# Minibinder variants against a bacterial DUF507 domain-containing protein

The binder covered a largely helical surface of a bacterial DUF507 domain-containing protein, where hydrophobic side chains lay among charged ones, together with an adjoining strand edge and the C-terminal loop. All structures and binding effects described here were computed, not measured in a laboratory.

Target sequence: MKIKPEQVDRLADQLWRAYRAKELIVLKADAAKVRAKIGEIVTRNFQEEEAIEEEARRMLASHAGEVKQAGEADPYKMFLLIKQKLAQKKGFVL

Starting 66-residue binder: GKKRRLIVIHIPAKELIKEGFIELENPGSEEELEELIEISALKIHAARAVKPGEYESVEAYERAVQ

Each variant was made from, and compared with, the incumbent, meaning the best design up to that point. Residues belong to the binder unless marked as the target's.

## 1. A47→L + P52→N

A47→L + P52→N, both in helix 2, gave a large predicted gain. Leucine kept alanine's contacts with target L11 and F46 and also reached target I3 and Q7, plausibly filling a mostly hydrophobic patch better. N52 gave up proline's packing on target I3 and backbone hydrogen bond to target Q7, and only grazed target E53. Neither mutation was tested alone, and both were carried forward.

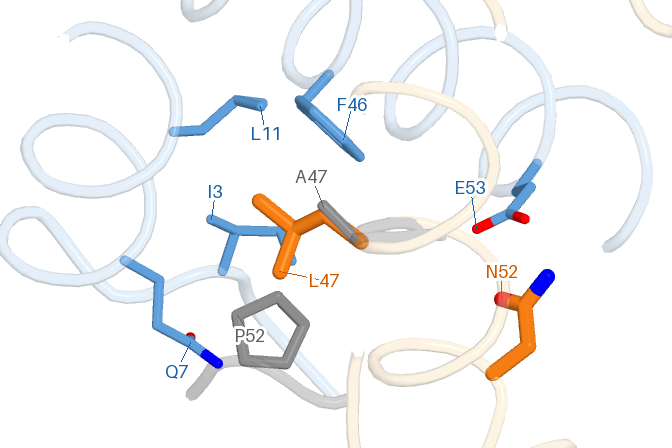
A47→L + P52→N beside target I3, Q7, L11, F46 and E53, with old side chains gray, new ones orange and target residues blue. These views use one predicted model apiece and draw its polar contacts as dashes; some don't hold up in repeat predictions, and the text doesn't count them.

## 2. I7→V + K43→F

With I7→V + K43→F, predicted binding was much weaker. In helix 2, K43 had lain against target L11 and L15, and phenylalanine added target Q14 and A18. Loop position 7 stayed marginal, while nearby I9 lost its backbone hydrogen bond to target N45. These contacts did not readily explain so large a loss.

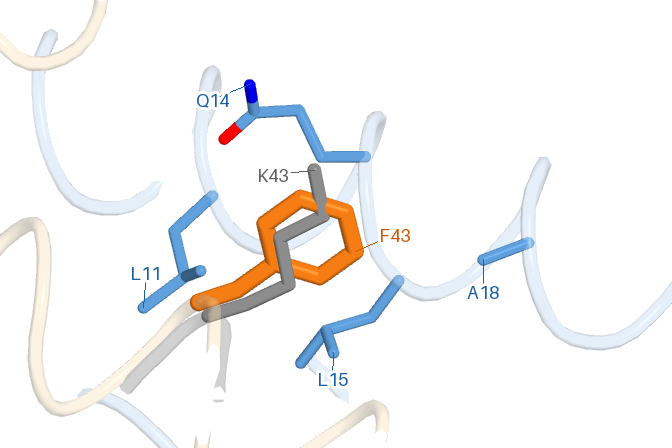
K43→F with target L11, Q14, L15 and A18.

## 3. L24→K + I39→Y

L24→K + I39→Y was predicted to diminish binding. Strand position 24 hardly met the target in either form. In helix 2, I39 had rested on target Y19 and K22, whereas tyrosine lay against target L15 and A18, perhaps because its ring did not fit the original site.

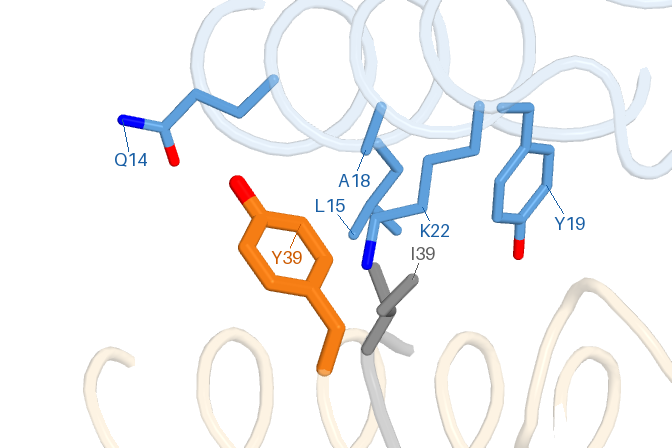
I39→Y among target L15, A18, Y19 and K22.

## 4. L36→Y

On its own, L36→Y caused a large predicted loss. This helix 2 leucine had nestled against target Y19, L24 and I25. Tyrosine met target A18, A21 and K22 instead, and the binder shifted, suggesting that the hydrophobic site could not accommodate a larger, polar-tipped ring.

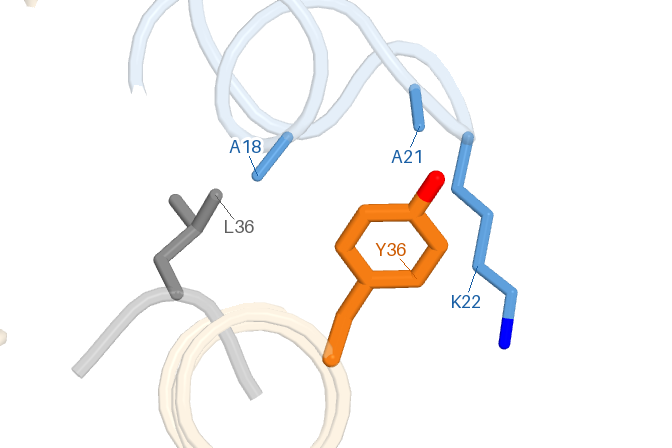
L36→Y near target A18, A21 and K22, with the old binder overlaid on the new pose.

## 5. I7→L + I39→A

Predicted binding was far weaker after I7→L + I39→A. Position 7 remained peripheral. Alanine, presumably too short to reach target Y19 and K22 as isoleucine had, made no lasting contact.

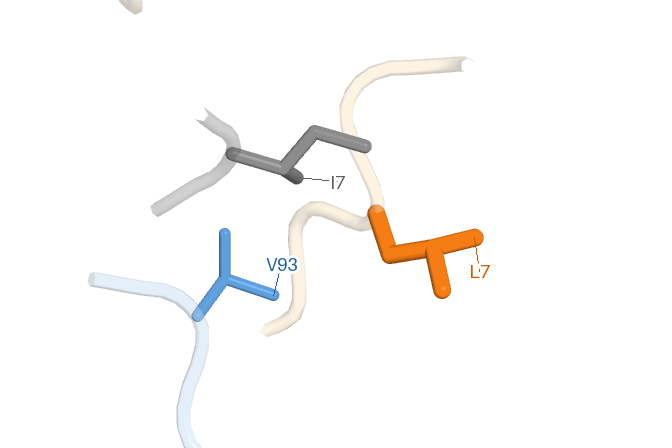
I7→L near target V93, with the old binder overlaid on the new pose.

## 6. F21→V + S40→R

F21→V + S40→R brought a large predicted loss, and the binder could not be placed reliably. In the incumbent, loop residue F21 lay across target K33, V34 and K37, while S40 in helix 2 hydrogen-bonded to target Y19. Removing the ring, crowding the serine site, or both could have been responsible.

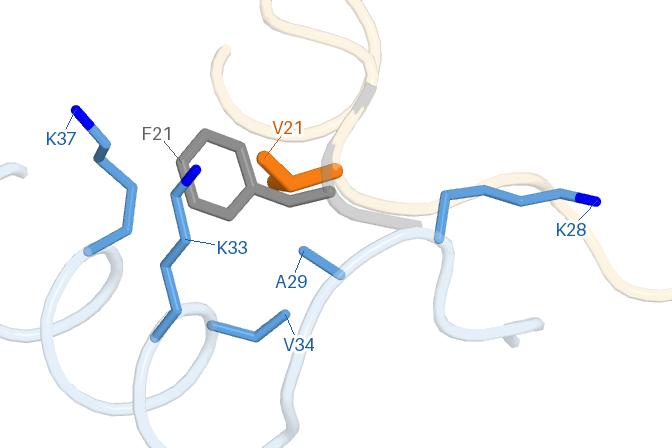
F21→V with target K28, A29, K33, V34 and K37.

## 7. S40→Y + R48→E

The helix 2 pair S40→Y + R48→E was predicted to diminish binding sharply. Tyrosine traded serine's hydrogen bond for packing on target Q14, L15 and A18. Reversing the charge at position 48 removed a salt bridge to target E49 and may have introduced repulsion. The binder moved, leaving its E48 against target Q7.

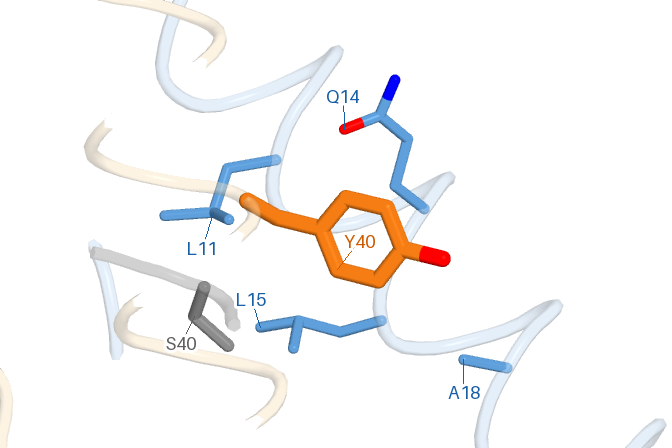
S40→Y near target L11, Q14, L15 and A18, with the old binder overlaid on the new pose.

## 8. I9→N + H10→R

I9→N + H10→R left predicted binding essentially unchanged. In the loop before helix 1, N9 retained contact with target F92 and added a hydrogen bond to target E48. R10 formed a salt bridge with that glutamate, but sat close to positively charged target R44, to which histidine had hydrogen-bonded. Attraction and repulsion may have cancelled, and the incumbent stayed.

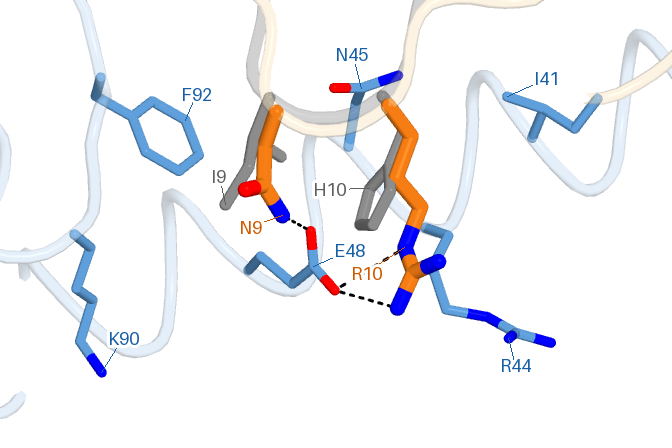
I9→N + H10→R beside target R44, N45, E48 and F92.

## 9. L24→A + L47→I

A large predicted loss followed L24→A + L47→I. Position 24 still only brushed the target. Isoleucine kept leucine's contacts with target I3, L11 and F46 but missed target Q7. Its branching near the backbone may have suited the helix less well, or alanine may have loosened the binder's own fold.

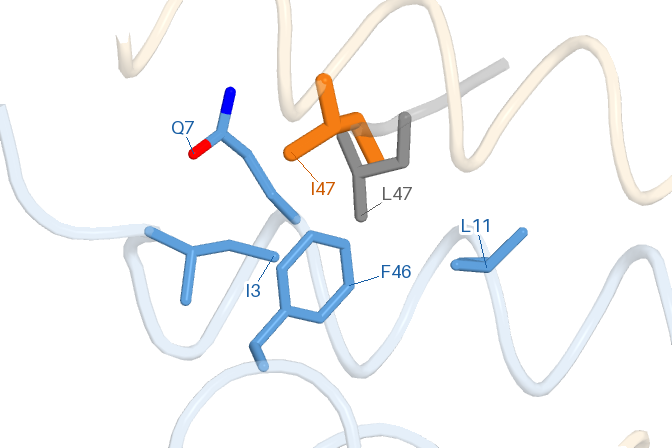
L47→I against target I3, Q7, L11 and F46.

## 10. E19→D + L36→F

E19→D + L36→F made predicted binding much weaker. Yet D19 in helix 1 preserved the salt bridge to target K37, and F36 still touched target Y19, L24 and I25. Farther away, I9 and H10 lost contacts around target N45. The unchanged partners at the mutated sites left the result unexplained.

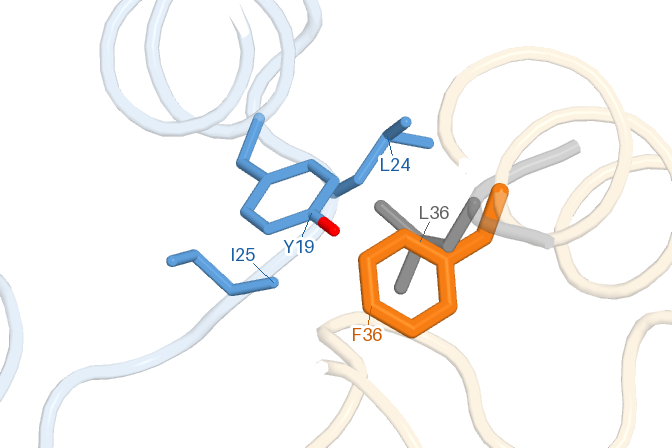
L36→F against target Y19, L24 and I25.

## 11. L36→I + S40→F

For L36→I + S40→F, the predicted loss was large. Isoleucine stayed on target Y19 but exchanged target L24 and I25 for A18 and K22. Phenylalanine spread over target L11, Q14, L15 and A18, but had no hydroxyl to replace serine's bond to target Y19. Every bulky replacement at position 40 accompanied a loss, hinting at limited room there.

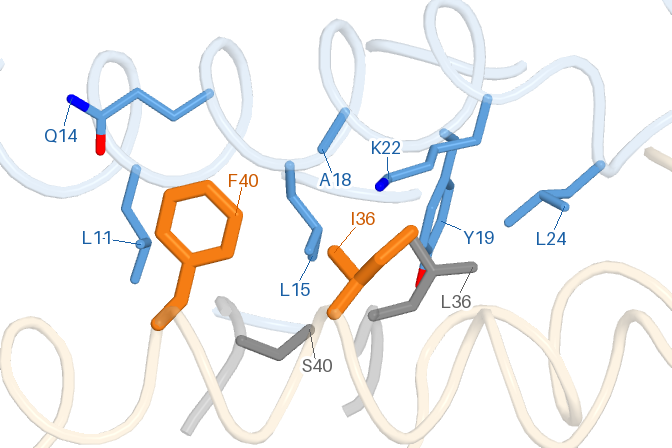
L36→I + S40→F near target L15, A18, Y19 and K22, with the old binder overlaid on the new pose.

## 12. I9→N + E23→H

I9→N + E23→H was predicted to boost binding, and both mutations entered the incumbent. N9 remained against target F92 and added hydrogen bonds to the backbone of target G91 and V93, which suits an amide side chain. H23 kept the strand's backbone pairing with target V26 and contact with target K28, and now also packed against that valine. Since I9→N also appeared in the neutral variant 8, it could not be credited alone.

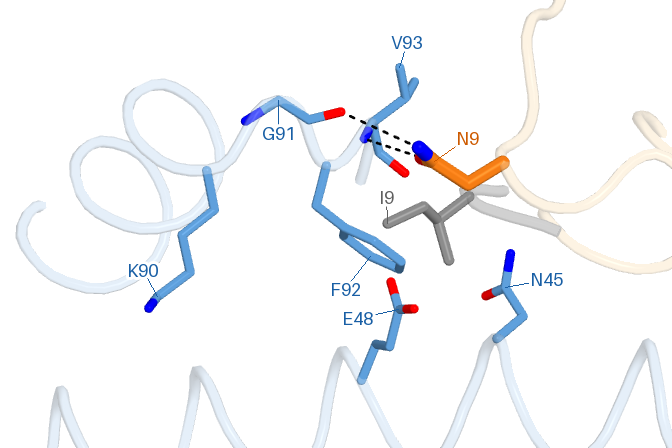
I9→N beside target N45, G91, F92 and V93.

## 13. L16→P + F21→Y

With L16→P + F21→Y, predicted binding was far weaker, and no dependable arrangement of the complex emerged. L16 had sat against target V34, K37 and I38, beside the patch covered by F21. Proline may have disrupted helix 1, although tyrosine's added hydroxyl could also have contributed.

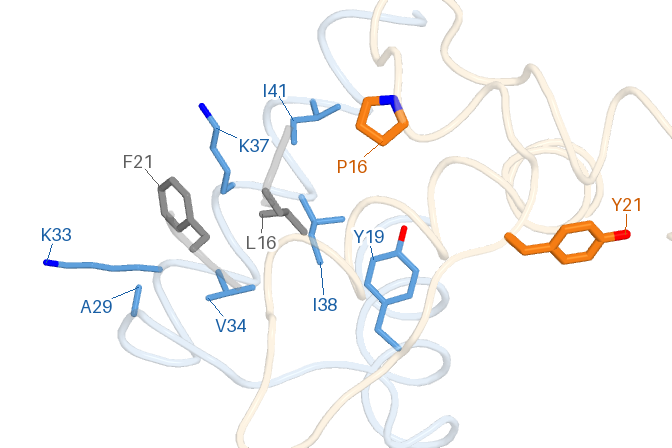
L16→P + F21→Y near target K33, V34, K37 and I38, with the variant overlaid on the earlier pose.

## 14. E25→P + K51→Y

E25→P + K51→Y produced a predicted loss. Proline, which lacks a backbone NH, dropped the loop's hydrogen bond to target L24. In helix 2, tyrosine hydrogen-bonded to target E53 but forfeited lysine's salt bridges to target E49 and E53. Either sacrifice might have mattered.

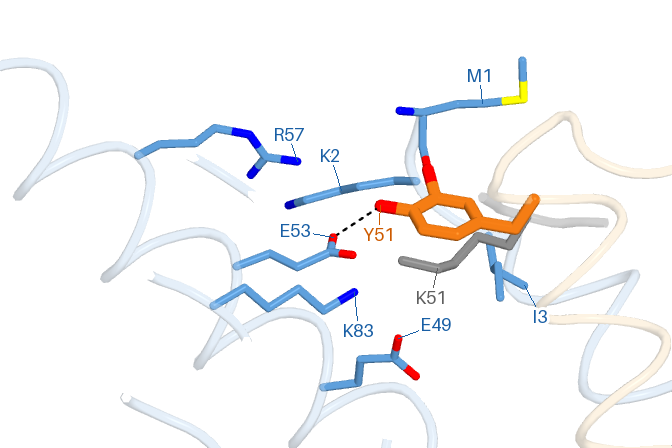
K51→Y among target M1, K2, I3, E49 and E53.

## 15. F21→P + E25→M

F21→P + E25→M was predicted to diminish binding greatly. M25 preserved the backbone bond to target L24, and P21 the one to target K28. However, the backbone bond to target A29 and the ring's packing across target K33, V34 and K37 disappeared, a plausible source of the loss.

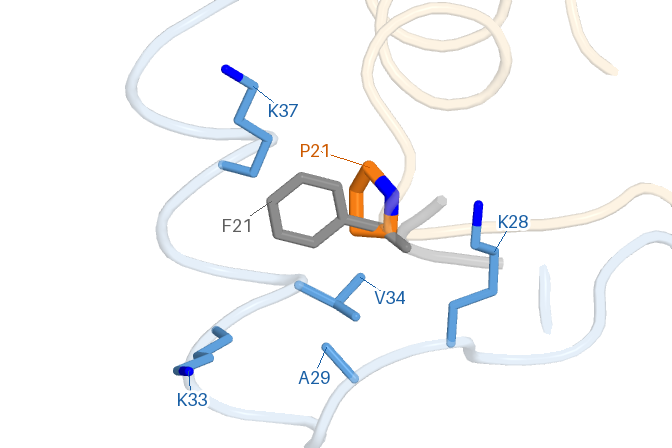
F21→P with target K28, A29, K33, V34 and K37.

## 16. I11→N

I11→N yielded a predicted gain and was kept. Neither side chain at this loop position touched the target consistently, so the effect was probably indirect. Asparagine often caps the start of a helix and may have settled helix 1, where P12 gained packing on target L15 and A13 a backbone hydrogen bond to target Y19.

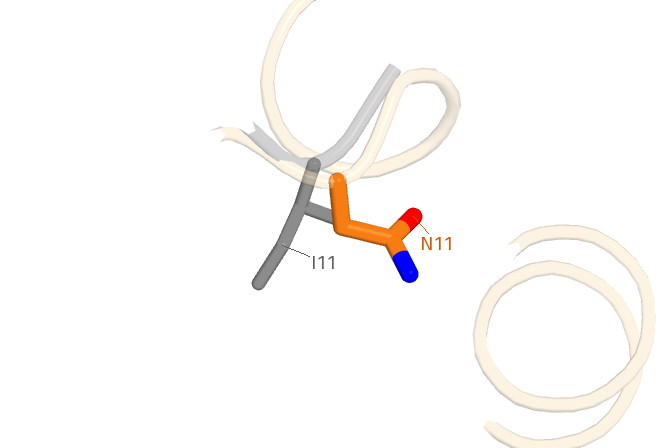
I11→N, with no target residue near enough to draw.

## The resulting design

Variant 16 was the best overall, carrying I9→N + I11→N + E23→H + A47→L + P52→N. Its predicted binding was much stronger than the starting design's, and its interface was modelled with confidence.

Final sequence: GKKRRLIVNHNPAKELIKEGFIHLENPGSEEELEELIEISALKIHALRAVKNGEYESVEAYERAVQ

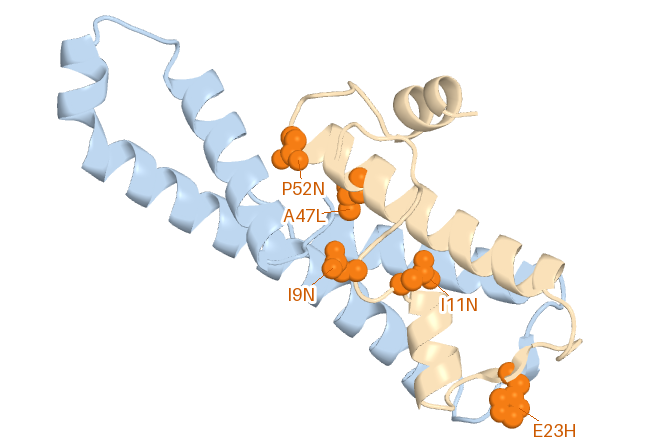
The final complex, with the target pale blue, the binder pale orange and side chains changed from the start as orange spheres.

## What this target wants from a binder

The predictions favored hydrophobic anchors of particular shapes: leucine at 47 against target I3, L11 and F46, leucine at 36 against target Y19, L24 and I25, and L16 and F21 around target V34. The favored polar contacts came from a small S40 facing target Y19, N9 at the target's C-terminal loop, and positive R48 and K51 near target E49. Backbone bonds from positions 21, 23 and 25 followed the target's strand edge, and asparagine was preferred to isoleucine at 11.

The clearest thing to avoid was tyrosine at 36. On evidence from paired mutations only, the predictions also disfavored bulk at 40, replacement of F21 or I39, phenylalanine at 43, isoleucine at 47, loss of positive charge at 48 or 51, and proline at 16 or 25.